The starting design is a 120-residue nanobody that sits against a YbjN domain-containing protein from a Bacteroidota bacterium, using all three CDR loops and part of its framework.

Target: MLSITSVRPSRLFVSGLGLLSLLWAQNPQIQKALDKAGLKHTVDRDGDFKLLFEVDEGRTQLVFINSKTEEMGGQTIVEIWSPAYNGPANQDASVWLALLTDSQRKKVGAWQTETSNNQVLAIYKAKLPLSSLTPEFLKAVCSGVAAVADEVEKKMSEKDEF

Starting design: EVQLVESGGGLVQAGGSLRLSCAASGFIGLMYKMYWYRQAPGKEREWVAAIRSLGRINYADSVKGRFTISRDNSKNTVYLQMNSLKPEDTAVYYCNVDNILDVDPDLDYWGQGTQVTVSS

The two are predicted to dock like this:
Amino acid sequence: MLSITSVRPSRLFVSGLGLLSLLWAQNPQIQKALDKAGLKHTVDRDGDFKLLFEVDEGRTQLVFINSKTEEMGGQTIVEIWSPAYNGPANQDASVWLALLTDSQRKKVGAWQTETSNNQVLAIYKAKLPLSSLTPEFLKAVCSGVAAVADEVEKKMSEKDEF
Amino acid sequence: EVQLVESGGGLVQAGGSLRLSCAASGFIGLMYKMYWYRQAPGKEREWVAAIRSLGRINYADSVKGRFTISRDNSKNTVYLQMNSLKPEDTAVYYCNVDNILDVDPDLDYWGQGTQVTVSS
């Protein structure tokens, strides 16, 4: 049973209830995995999962799980990610090299960037077979993704270098 | 707080084209989802097009192949290019922006709308 928000058959605009209407249904296999792991989450209008983690005292970090999956070698691949930077793309190249180096040290996941019109989004993303996501592993991955992204977001917001 | 202003609506003959703009006050980056909705008189508001997280784009079946959503982050603007317009496309068109970093689902933003009228 979801604890933060109730998941209801969504209607267009649910006026006065504070719930978003779903445009697309959430992935039922991922929903089941999250429920089995006891992970609190909401489902956004696009059917994607949003989780909120407490990382350090007073700070929280969002983790997202895409309902759309990829296929590779008969495996369903799930994307679990957290954003750390969204802003101007004109950062020193050493910033991006530090993220690549940081990815080398991690057991699961890697940094990636997406750019558009001189803006960059830096995210930490794990791509894993759905079949590997036991309750314990799913919790560990989500917590790990949150912690890695929070560390970089904190440094970027404090205007510290990596 | 984001304020949204739609423009570009008007009267056009069937088969014509219009380009709607939605100007946002302040920065709307790659972490914002952007939507176009429309509402015809006496009808419920319906979704038309979306730029979702990570740039994923979707359209309602009724407009696929005719409408194109895009964004220009340098201008804080979302566009809807509407081609091959039909009388059934007559509606007030609304821009909607949702920051996926907000944990409160009631904090998305709506514009005031722009009227599109397609004459036969």

On the charged side of the site, binder K33 forms salt bridges with target D44 and D46, binder R56 with target D48, and binder D108 with target R45. On the hydrophobic side, binder L30, M31, L54 and I100 cover target strand residues including F64, W81, P83, L121 and I123.

All structures and outcomes here are computed, not measured. Each trial mutates the best design so far, called the parent, and mutations always refer to the binder.

## Trial 1: M31H, R56G, L101D

Q: How do M31H, R56G and L101D affect affinity?

A: Predicted affinity decreases. In the parent, binder M31 rests against target W81, P83, N86 and L121, while binder L101 grazes target L62 and P83. The variant cannot be placed confidently. Adding polarity near this hydrophobic patch may hurt, as may removing the arginine that pairs with target D48.

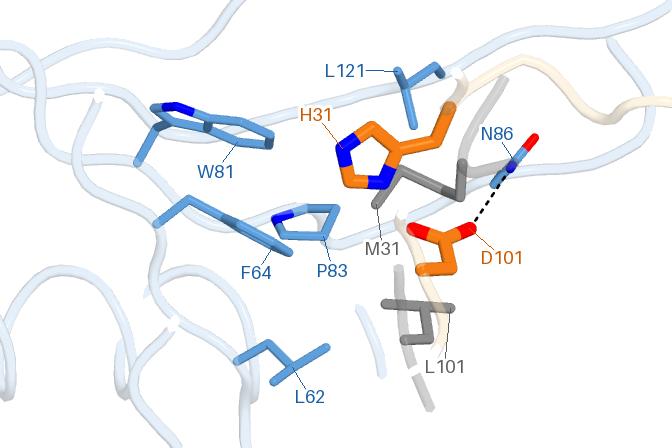
M31H and L101D near target W81, P83 and L121, with old side chains gray, new ones orange and target residues blue. Dashes in these pictures mark polar contacts in a single prediction; a bond that most other predictions lack is treated as absent in the text.

## Trial 2: L30H, I100V

Q: With L30H and I100V, does binding drop?

A: Yes, predicted binding drops. The parent's L30 meets target L121, and its I100 lies against target F64 while hydrogen bonding through its backbone to target K50. No reliable pose emerges, but both mutations plausibly reduce hydrophobic contact.

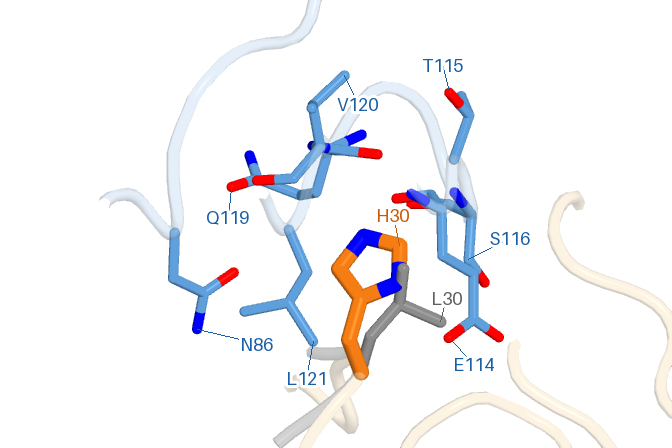
L30H near target N86, Q119 and L121.

## Trial 3: Y35H

Q: Is Y35H a favourable change for binding?

A: No, it is predicted to be unfavourable. This CDR1 tyrosine touches target L23 and R45 and hydrogen bonds to target D46. Histidine may be too short to do the same, though the variant's placement is too uncertain to tell.

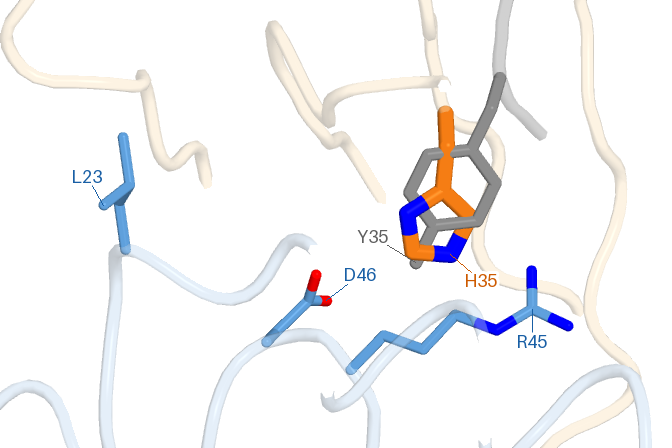
Y35H beside target L23, R45 and D46.

## Trial 4: L54I, D98S, D102E

Q: What do L54I, D98S and D102E do to affinity?

A: Computed affinity falls, and no dependable pose remains. In the parent, L54 leans on target W81 and I123, D98 skims target R45, and the D102 backbone bonds to target K50. Isoleucine's different branching or the lost charge near the arginine could matter, but neither is isolated.

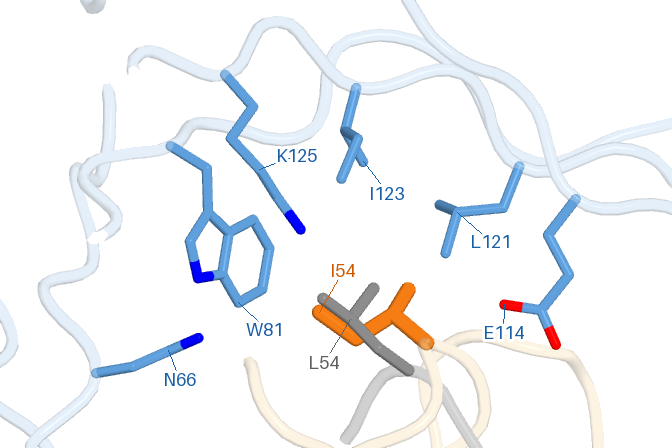
L54I near target W81, L121 and I123.

## Trial 5: L30P

Q: Does L30P weaken binding?

A: Yes, modelled binding weakens. Proline replaces the leucine lying against target L121, and the variant has no trustworthy pose. It may both shorten that hydrophobic reach and constrain the CDR1 backbone.

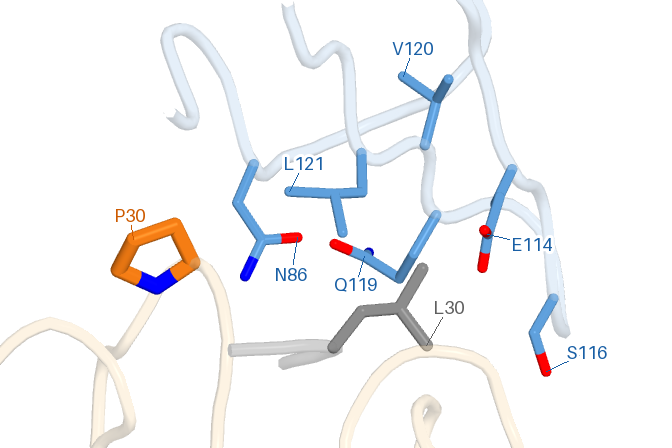
L30P laid onto the parent's pose, near target E114, Q119 and L121.

## Trial 6: L54F, L101F, D108E

Q: Are L54F, L101F and D108E favourable together?

A: Yes, they are predicted to be favourable, and this variant becomes the parent. The pose shifts. Where binder L54 met target W81 and I123, F54 spans target Q112, T113, E114, L121 and I123, with a backbone hydrogen bond to E114. Binder F101 turns a glancing contact into packing against target P83 and N86, while binder E108 gives up the salt bridge to target R45.

Elsewhere, binder G29, Y32 and R71 engage target Q119, W81 and E114 respectively, and binder M31 loses most of its packing. The aromatic rings probably cover the strands better than leucine, though no single mutation can be credited.

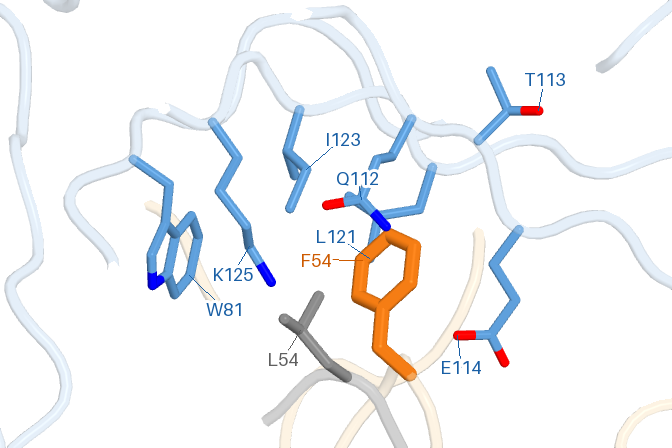
L54F among target Q112, T113, E114, L121 and I123.

## Trial 7: V103P

Q: What effect does V103P have on affinity?

A: There is no discernible effect on predicted affinity, so the parent stays. Binder V103 only brushes target K50 and L52, and proline makes no lasting contact. Binder I100 trades target L121 for F64. In this pose, the valine seems to offer little to lose.

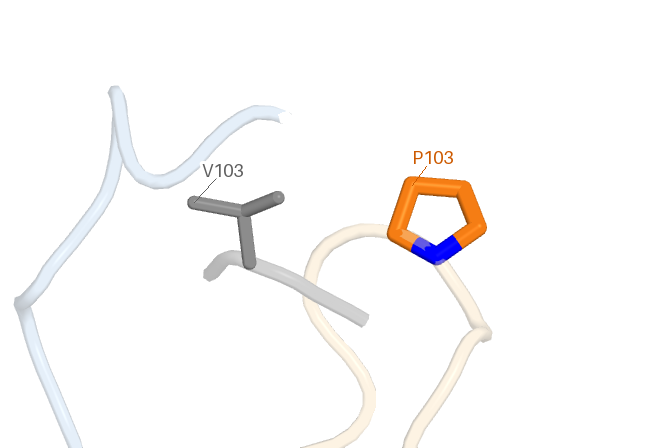
V103P with the parent laid onto the new pose and no target residue close enough to draw.

## Trial 8: D102L

Q: Does binding fall with D102L?

A: Yes, it is predicted to fall. The backbone hydrogen bond to target K50 survives, but the pose shifts: binder I100 loses target L121 and binder L30 gains target V120. The contacts at the mutated position do not explain the decline.

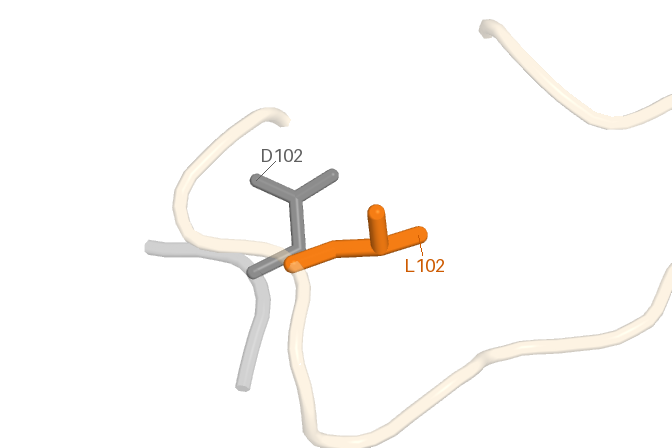
D102L, with no target residue near enough to show.

## Trial 9: L30R, Y35I, Y59P

Q: Do L30R, Y35I and Y59P favour binding?

A: No, they are predicted to be strongly unfavourable. The parent's L30 nestles against target E114, Q119 and L121, with a backbone bond to target N86. Its Y35 hydrogen bonds to target R45 and D46, which isoleucine's side chain cannot do, and its Y59 has no stable contact. The variant cannot be placed reliably, perhaps because both sides of the interface are disturbed at once.

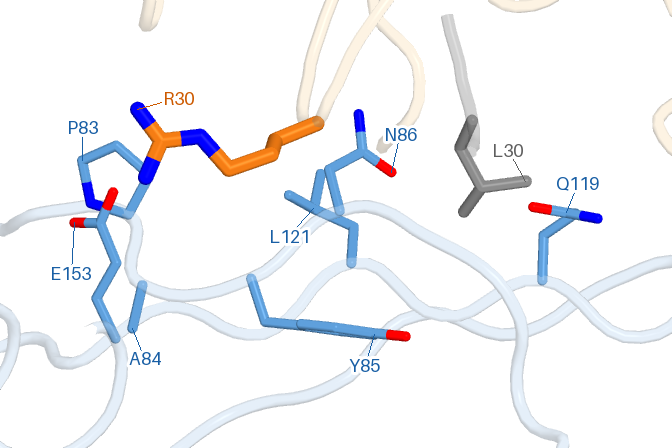
L30R laid onto the parent's pose, near target N86, Q119 and L121.

## Trial 10: G29L, L30S, L107M

Q: How does affinity respond to G29L, L30S and L107M?

A: Expected affinity decreases. Binder position 29 loses its backbone bond to target Q119, and S30 exchanges leucine's contacts for a hydrogen bond to target E114. Binder position 107 stays disengaged. As the pose moves, binder I28 finds new contacts, but binder Y32 loses target W81 and binder F54 loses target Q112 and T113. The gains apparently fail to replace the lost packing.

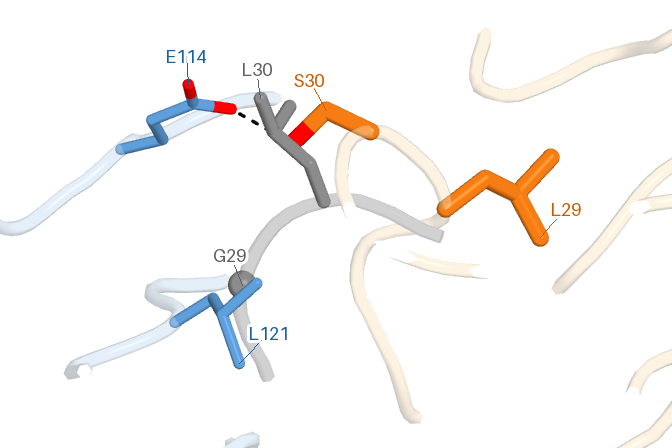
L30S and G29L near target E114 and L121, with the parent laid onto the new pose.

## Trial 11: N96Q

Q: Does N96Q lower binding?

A: Yes, computed binding is lower. Both amides hydrogen bond to target R45, but binder W110 loses contact with target F13. Accommodating glutamine's extra methylene may disturb the surrounding fit.

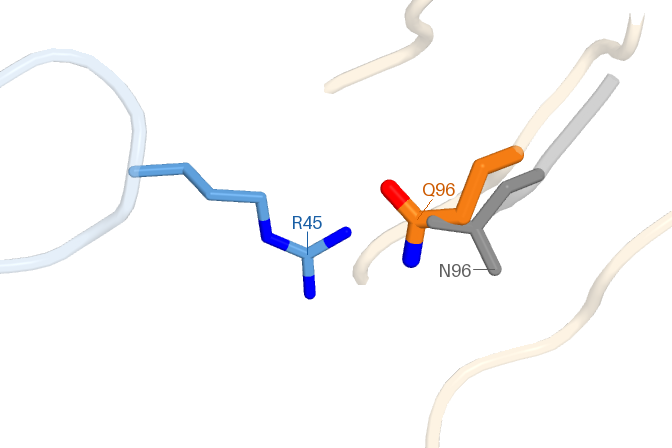
N96Q beside target R45.

## Trial 12: D98E

Q: Is D98E a helpful change?

A: Yes, it is predicted to help, and it is carried forward. Glutamate keeps the salt bridge to target R45, although it approaches the like charge of target D44. The pose shifts and CDR1 rearranges: binder F27 takes over packing against target Q119, binder L30 reaches target T115 and S116, and backbone bonds to target Q119 and N86 disappear. The longer side chain may let the binder settle differently while holding its salt bridge.

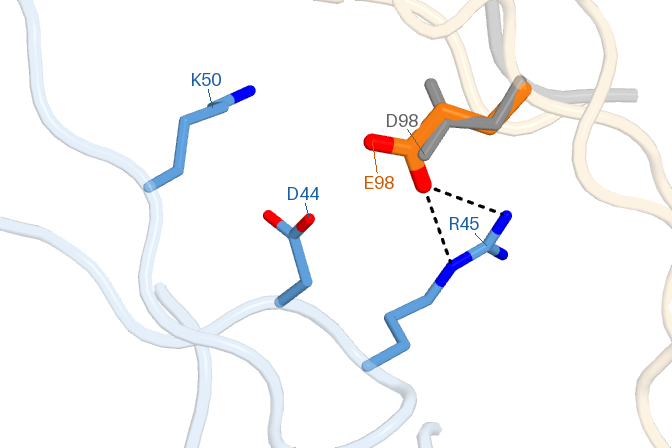
D98E near target D44, R45 and K50.

## Trial 13: D104E, L107I

Q: What happens to affinity with D104E and L107I?

A: Predicted affinity increases, making this the new parent. Binder I107 rests against target R45, which leucine did not steadily reach, and binder K33 adds packing with target D46. Neither acid at binder position 104 holds a contact. That points toward isoleucine, though the mutations are not tested separately.

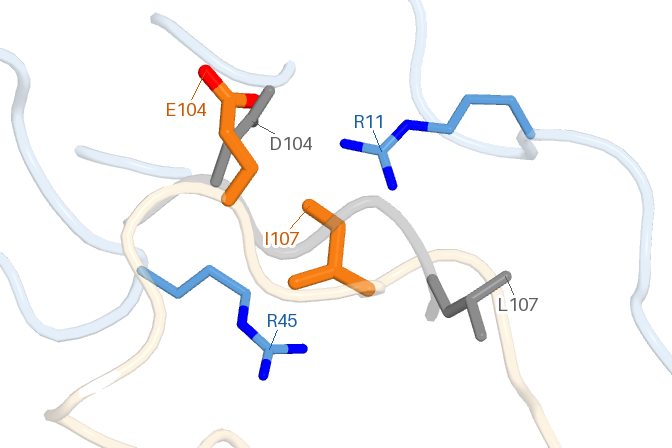
L107I and D104E with target R11 and R45.

## Trial 14: M31N, S53L, P105G

Q: Does binding decline with M31N, S53L and P105G?

A: Yes, modelled binding declines. Binder N31 adds a hydrogen bond to target N86, binder L53 reaches target W81, and binder G105 grazes target K50 as proline did. But the pose shifts, breaking binder R52's salt bridge to target D46 and pulling binder F54 off target Q112 and T113. Those losses may outweigh the local gains.

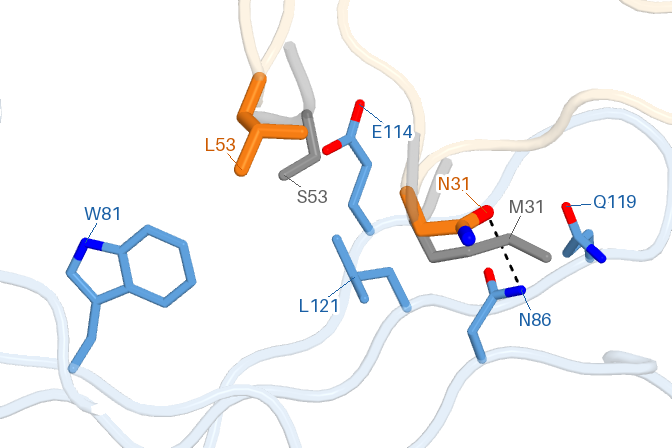
M31N and S53L near target W81, N86 and L121.

## Trial 15: S53L, D102L, V103P

Q: Are S53L, D102L and V103P favourable for binding?

A: No, the prediction is strongly unfavourable. In this parent, V103 has a backbone bond to target K50 and touches target L52 and L62. Proline keeps only the L52 contact, while binder L102 takes up the backbone bond. Binder L53 again meets target W81 in a shifted pose, and binder F54 again loses target Q112 and T113. The repetition suggests that bulk at position 53 displaces its neighbour, though S53L is never tested alone.

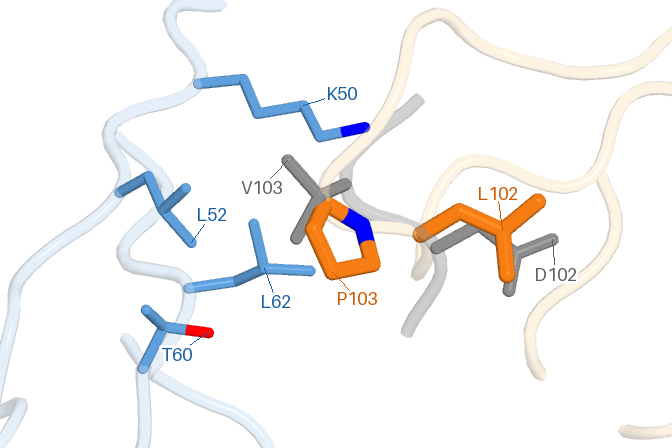
V103P and D102L near target K50, L52 and L62.

## What this target wants

The best design comes from trial 13. It carries L54F, D98E, L101F, D104E, L107I and D108E, and is predicted to bind far better than the start, with a confidently modelled interface.

Final design: EVQLVESGGGLVQAGGSLRLSCAASGFIGLMYKMYWYRQAPGKEREWVAAIRSFGRINYADSVKGRFTISRDNSKNTVYLQMNSLKPEDTAVYYCNVENIFDVEPDIEYWGQGTQVTVSS

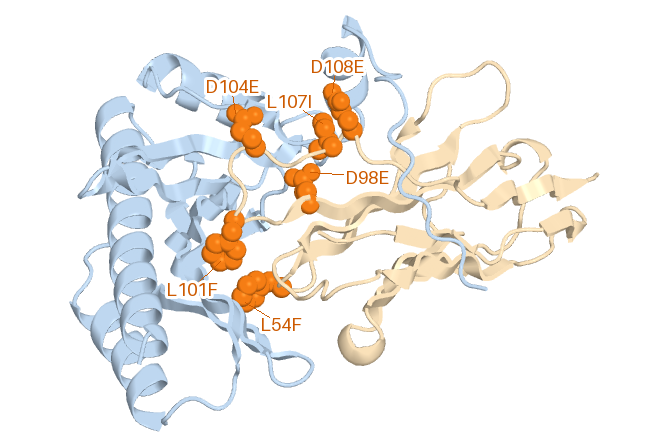
The final complex, with the target pale blue, the binder pale orange and side chains that differ from the start as orange spheres.

The predictions favour broad hydrophobic coverage of the target's strands. Binder F54 covers target Q112 to E114 and I123, binder F101 covers target P83 to N86, and both join binder L30 and I100 around target L121.

They also favour complementary chemistry at the charged patch. Binder K33, R52 and R56 supply positive charge for target D44, D46 and D48. Around target R45, the preferred binder has tyrosine at 35, asparagine at 96, glutamate at 98 and isoleucine at 107. Length matters here, since an extra methylene helps at 98 and hurts at 96.

The clearest mutations to avoid are L30P, Y35H, N96Q and D102L, each predicted to weaken binding alone. Combined mutations also argue, less directly, against polar or charged residues at binder position 30 and leucine at 53. New contacts appear to be a poor trade when they come with F54 slipping off its strand.